Researcher: The target is a calponin-homology domain of human plastin-3: LSPEELLLRWANFHLENSGWQKINNFSADIKDSKAYFHLLNQIAPKGQKEGEPRIDINMSGFNETDDLKRAESMLQQADKLGCRQFVTPADVVSGNPKLNLAFVANLFNKYP

The starting antibody Fv is: VH: QVQLVQSGAEVKKPGASVKVSCKASGYTFSQLFLNWMRQAPGQGLEWMGWILPIISGATYADKFQGRVTFTLDTSISTAYMELSRLRSDDTAVYYCARLLLYSTDPAYWGQGTLVTVSS VL: DVVMTQSPLSLPVTLGQPASISCRSSQSLRLGSGINYLHWYLQKPGQSPQLLIYLASNRASGVPDRFSGSGSGTDFTLKISRVEAEDVGVYYCMQDAGILDTFGQGTKLEIK

Folding the sequences together gives this model.
């Protein structure tokens, strides 16, 4: 099972639970950052277990019309989770599959 | 200061395996791709694959799929490349490298490990 | 797989004269945000490779300004405005626009 296949299954589990559409790749399908907003919102700790923090994902940037601004807003939310690494907003909008894979791998490692 | 220090030269017979180590220091080992390349005598660089330590996940170039395995020992910040069923044309200098992942972060290469396969 | 083709493969140059090395990729390395994921390395005799140029046109730290990179999409060029003795070695282009990385065959630069 390749790293990409493993992470796609994990991400799609969360995306389906959020009601968002599945993705087939970490390139074209994430360039608009919208799947990432849903993924972050799904994995963020909810404060429901003892000692678990509550981290609220601000979804207001989801409606930004500029792709780079939307990616920046998404990465600001990832920063709340300690996961703003591996990609710039331009790398997200580029759909660079290796850099976006690293970004998702870090999310998985921290919030499995 | 980022350093990648590789194990010493190896001499192997055809059919054997070799395991090359790459010890990292000066950065957080778990956060960045570690690449493996090789260079046969007088030949160009050939990418073998990468490992992403944070998930212990590896991707291999098609040519090496089924013969190469990348592993980690995160307790000592060390990566390993094991190449099995060696042939004489596997004679090469093997490199580990942290290639450019961030536009402002420099690339770092290990010093290389000569593996000689001869009968 | 992305094939990287360099020309020439052997480049004898007189000291003080310019040099130019071409790299062509089988697929565009310019992704959606306009970033070209193409890099140049120099391997001096007996040394490990070192980064010269990243993202097509940016000089790595400590690289003299006589080195410049240009190009976009599938066609890239490394130029040395005036070749010095320390520039001897093998120059490689490398792409990381996808999951798999690939190197060009190398261009051996020699004085003479």
């Amino acid at each position: 099972l390749s790293p990409e296949e493993l992470l796609l299954r994990w991400a799609n589990f969360h995306l389906e639970n959020s009601g968002w559409q599945k993705i087939n790749n970490f390139s074209a399908d994430i360039k608009d950052s919208k799947a990432y907003f849903h993924l972050l919102n799904q994995i963020a700790p909810k404060g429901q277990k003892e000692g678990e923090p509550r981290i609220d994902i601000n979804m207001s940037g989801f409606n930004e019309t500029d792709d780079l601004k939307r990616a920046e807003s998404m990465l600001q939310q990832a920063d709340k989770l300690g996961c703003r690494q591996f990609v710039t907003p331009a790398d997200v909008v580029s759909g660079n599959p290796k850099l976006n894979l690293a970004f998702v791998a870090n999310l998985f490692n921290k919030y499995p | 200061q980022v350093q990648l220090v590789q194990s010493g030269a190896e001499v192997k017979k055809p059919g054997a395996s070799v395991k090359v180590s790459c010890k990292a220091s000066g950065y957080t080992f778990s956060q960045l791709f570690l690449n493996w390349m090789r260079q046969a005598p007088g030949q160009g660089l050939e990418w073998m694959g990468w490992i992403l330590p944070i998930i212990s996940g590896a991707t291999y170039a098609d040519k090496f799929q089924g013969r190469v395995t990348f592993t980690l020992d995160t307790s000592i910040s060390t990566a390993y490349m094991e190449l099995s069923r060696l042939r004489s044309d596997d004679t090469a200098v093997y490199y580990c490298a942290r290639l450019l992942l961030y536009s402002t972060d420099p690339a770092y290469w290990g010093q290389g490990t000569l593996v000689t396969v001869s009968s | 797989d992305v094939v990287m083709t360099q020309s020439p493969l052997s480049l004898p140059v007189t000291l003080g004269q310019p040099a130019s090395i071409s790299c062509r990729s089988s697929q565009s390395l310019r992704l959606g945000s306009g970033i070209n994921y193409l890099h140049w390395y120099l391997q001096k005799p007996g040394q490990s490779p070192q980064l010269l140029i990243y993202l097509a046109s940016n000089r790595a730290s400590g690289v003299p300004d006589r080195f410049s990179g240009s190009g976009s999409g599938t066609d890239f060029t490394l130029k040395i405005s005036r070749v010095e003795a320390e520039d001897v070695g093998v120059y490689y282009c490398m792409q990381d626009a996808g999951i798999l990385d690939t190197f060009g065959q190398g261009t051996k630069l020699e004085i003479k």

How does it sit?

Modeller: The structures, like every change in binding, are predictions rather than measurements. Numbering is sequential along each chain, and residues without a VH or VL label are the target's. VH CDR-H2 covers a largely hydrophobic helical surface including P3, L101 and A105. VL CDR-L1 lies against A90, S94 and N96, while VL D101 forms a salt bridge with K98.

Researcher: VH I54 touches A105, N106 and N109, VL S33 hydrogen-bonds to A90 and S94, and VL A97 grazes N96 and P97. Is VH I54F with VL S33L/A97K better or worse than the start?

Modeller: Worse, by prediction. VH F54 loses N106, VL L33 trades hydrogen bonds for contact with L68, and VL K97 stays peripheral. This variant cannot separate their effects.

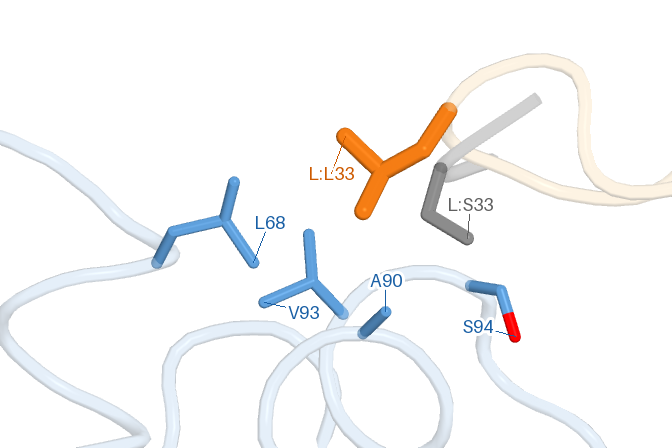
VL S33L beside L68, A90, V93 and S94, with the old side chain gray, the new orange and target residues blue. These views use one predicted model apiece and draw its polar contacts as dashes; a bond that most other predictions lack is treated as absent in the text.

Researcher: VH Q31 skims Q85 and F86. Does VH Q31I enhance affinity?

Modeller: No, predicted affinity is comparable, so the start stays. Isoleucine also only brushes that loop, probably burying too little surface to matter.

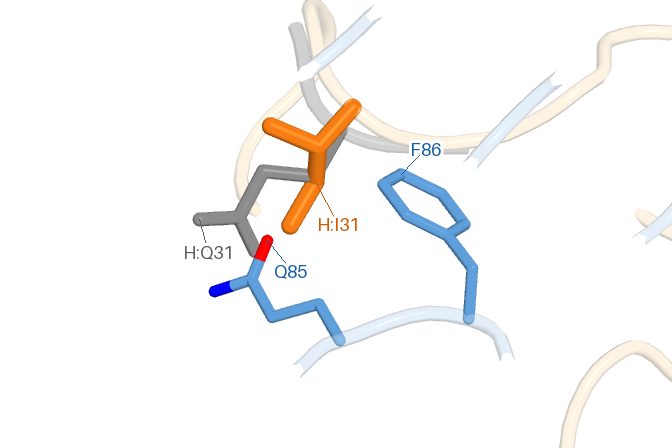
VH Q31I near target Q85 and F86.

Researcher: What should VL S33L alone do, given serine's hydrogen bonds to A90 and S94?

Modeller: It is expected to enhance binding slightly, making this the best design so far. Leucine meets L68, A90 and V93, a nonpolar patch that plausibly suits it, while VL G32 and VL Y37 gain hydrogen bonds to S94. The earlier setback therefore seems to involve VH I54F, VL A97K or both.

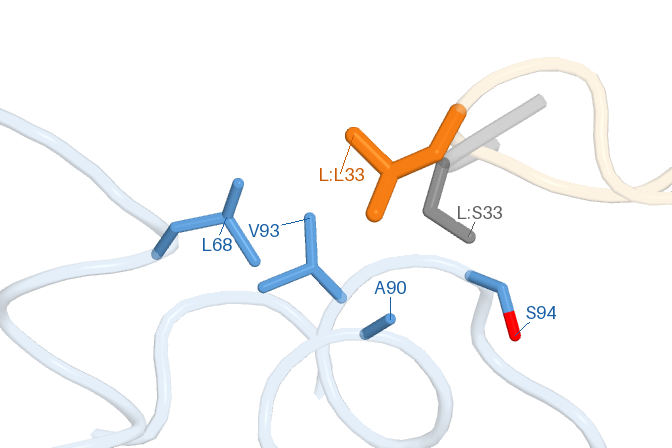
VL S33L with target L68, A90, V93 and S94.

Researcher: VH L101 now has no steady contact, VL L31 rests on S94 and N96, and VL I99 on P97. Could VH L101E with VL L31D/I99L boost binding?

Modeller: Yes, modelled binding improves, and all three carry forward. VL D31 hydrogen-bonds to S94, VL L99 spreads across E4, P97 and K98, and VH E101 grazes K98 and L99. Hydrogen bonding, broader packing and negative charge near lysine could each contribute.

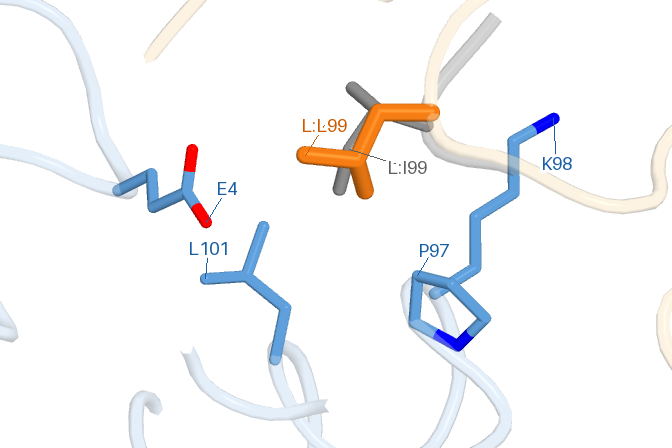
VL I99L among target E4, P97, K98 and L101.

Researcher: VH L32 in CDR-H1 leans on F86. After VH L32F, how well does the antibody bind?

Modeller: Less well than the best design so far, the prediction says. The new ring hardly meets F86, perhaps because it cannot fit where leucine does.

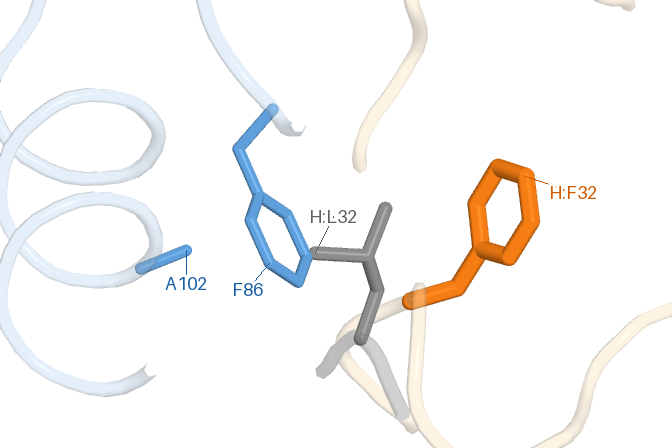
VH L32F near target F86 and A102.

Researcher: VH N35 brushes K98, and VH I55 contacts P3, L7 and A105. What does VH N35D/I55Y do to affinity?

Modeller: It greatly reduces predicted affinity. VH D35 still scarcely reaches K98. VH Y55 adds F108, but neighbouring VH I54 loses A105 and N109. The ring may displace the loop, or aspartate may be costly to bury.

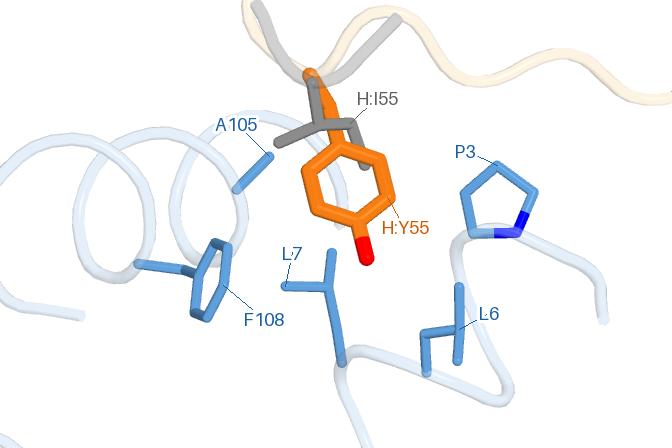
VH I55Y with target P3, L7, A105 and F108.

Researcher: With VH N35 near K98 and VL L99 against E4, P97 and K98, is VH N35W plus VL L99D better or worse?

Modeller: Far worse in the prediction, and no reliable bound arrangement emerges. Crowding by tryptophan or placing aspartate near E4 might be responsible, but both are conjecture.

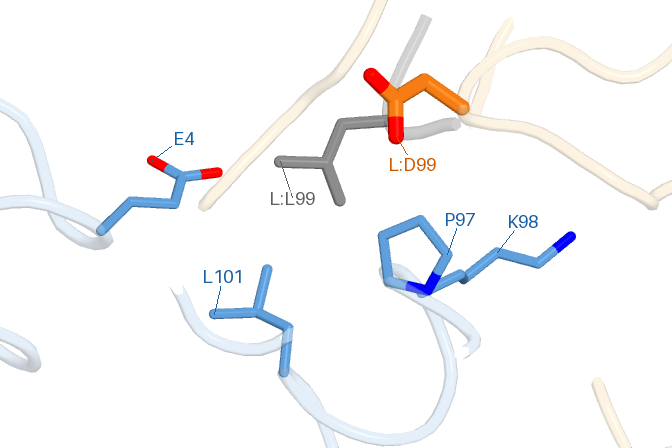
VL L99D with target E4, P97, K98 and L101.

Researcher: VH L32 touches F86, VH F33 touches K98, and VH I54 spans F86, A105, N106 and N109. Does VH L32Y/F33E/I54Q enhance affinity?

Modeller: No, computed affinity diminishes. VH Y32 hydrogen-bonds to Q85 and VH Q54 to N106, but VH E33 leaves K98 despite its opposite charge. Hydrogen bonds compete with water and may not repay the lost packing.

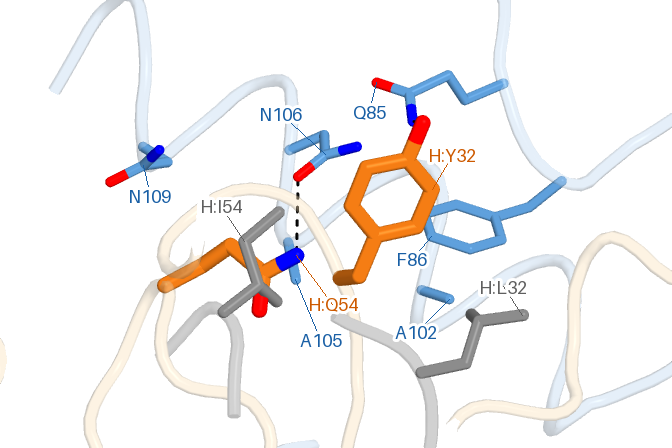
VH I54Q and VH L32Y near target Q85, F86, A105, N106 and N109.

Researcher: VH W50 sits against P3 and L101. What is the expected effect of VH W50M?

Modeller: Binding is expected to diminish sharply. Methionine contacts K98 instead, and VH I55 loses P3 too. The broad indole ring seems necessary to cover this patch.

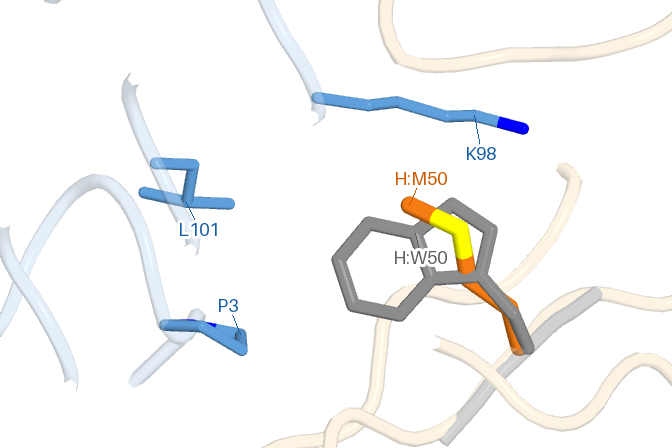
VH W50M with target P3, K98 and L101.

Researcher: VH Y102 in CDR-H3 rests on target L99. Could VH Y102G boost binding?

Modeller: No, predicted binding stays level, so this variant is set aside. Glycine makes no lasting contact, suggesting the ring contributes little overall.

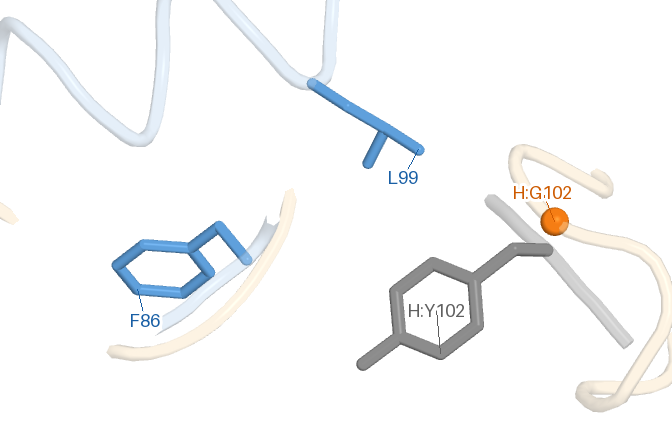
VH Y102G near target F86 and L99.

Researcher: VL Y37 hydrogen-bonds to N96. How is binding after VL Y37R with VH Y102G, again removing the ring from target L99?

Modeller: Predicted to be better, and both are kept. VH E101 gains a backbone hydrogen bond to N96 and packing against target L99, while VH L52 meets A102. Glycine alone is neutral, which points to arginine or the pairing. VL R37 only grazes N96, so its own contacts don't explain the gain.

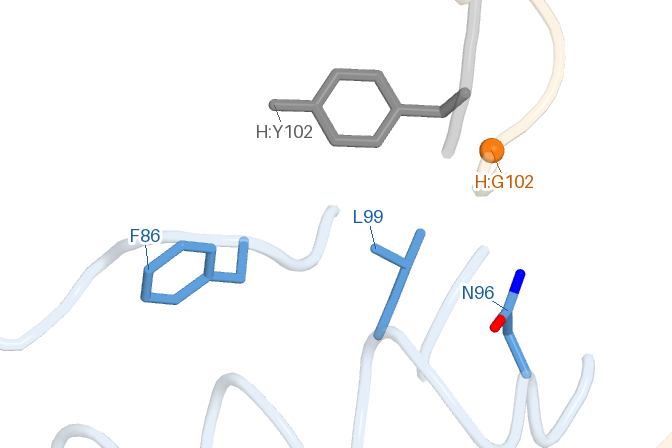
VH Y102G with target F86, N96 and L99.

Researcher: VH Q31 now lies against F86, and VH W50 still covers P3 and L101. What does VH Q31M/W50Y do to affinity?

Modeller: It lowers predicted affinity steeply. VH M31 touches Q85 and F86, while VH Y50 abandons P3 and L101 for K98. That echoes VH W50M, making tryptophan's loss the likelier cause.

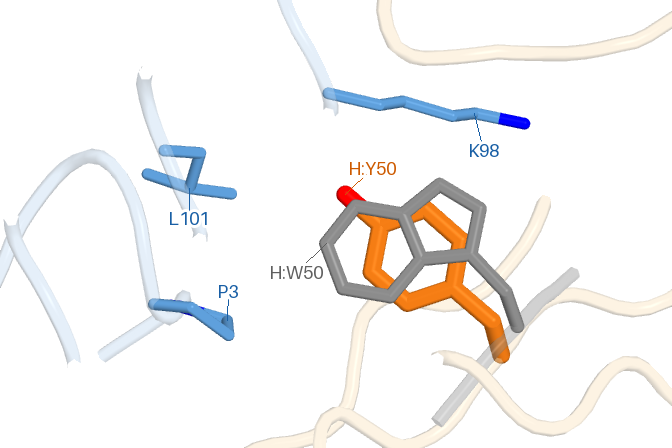
VH W50Y with target P3, K98 and L101.

Researcher: VH L52 contacts A102. Is VH L52D better or worse than the best design so far?

Modeller: Far worse, as computed, with a placement too uncertain to read contacts from. A carboxylate probably fares badly against alanine, whose methyl group cannot compensate a buried charge.

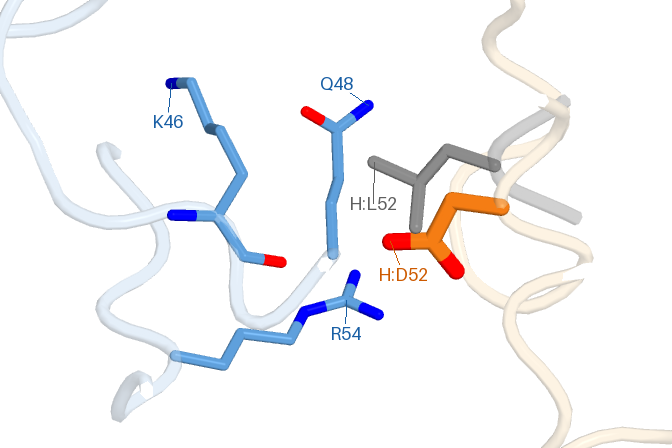
VH L52D, with the old binder laid onto the new pose, near target K46, Q48 and R54.

Researcher: VH I54 now touches F86 and A105. Does VH I54T enhance affinity?

Modeller: No, modelled affinity is comparable, so isoleucine stays. Threonine keeps A105 and swaps F86 for N109, suggesting a smaller branched side chain suffices.

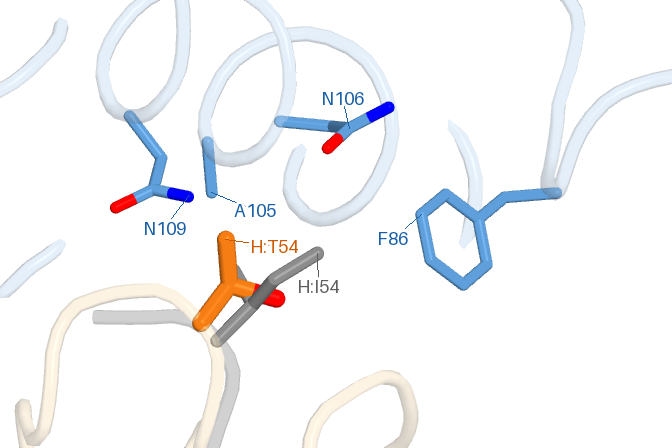
VH I54T among target F86, A105, N106 and N109.

Researcher: Which design is best overall?

Modeller: The one carrying VH L101E/Y102G and VL L31D/S33L/Y37R/I99L. It is predicted to bind far better than the start, with a confidently modelled interface: VH: QVQLVQSGAEVKKPGASVKVSCKASGYTFSQLFLNWMRQAPGQGLEWMGWILPIISGATYADKFQGRVTFTLDTSISTAYMELSRLRSDDTAVYYCARLLEGSTDPAYWGQGTLVTVSS VL: DVVMTQSPLSLPVTLGQPASISCRSSQSLRDGLGINRLHWYLQKPGQSPQLLIYLASNRASGVPDRFSGSGSGTDFTLKISRVEAEDVGVYYCMQDAGLLDTFGQGTKLEIK

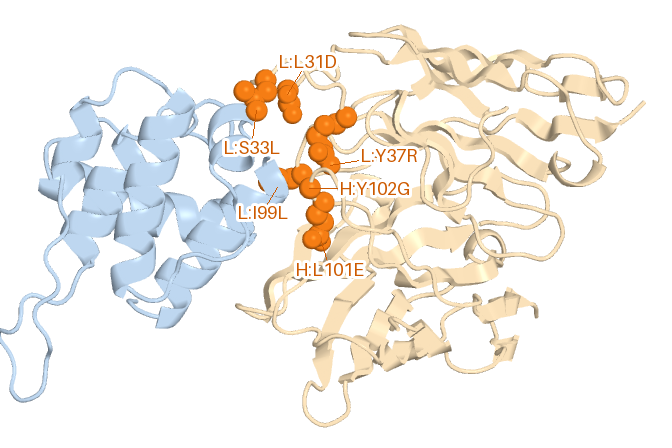
The final complex, with the target pale blue, the binder pale orange and side chains differing from the start as orange spheres.

Researcher: What does this target want from a binder?

Modeller: The predictions favor a hydrophobic CDR-H2: VH W50 over P3 and L101, VH L52 on A102, and VH I55 against P3, L7 and A105. They slightly prefer leucine at VL 33, beside A90 and V93. The best design also surrounds K98 with VH F33, VL L99 and the salt-bridging VL D101, and offers backbone hydrogen bonds to S94 and N96. VL D31, VL L99 and VH E101 are supported only as a group, and VL R37 only alongside VH G102.

VH 31, 54 and 102 tolerate some change. The predictions argue against shrinking VH W50, charging VH L52, placing an aromatic ring at VH 32, or assuming that extra hydrogen bonds make up for lost packing.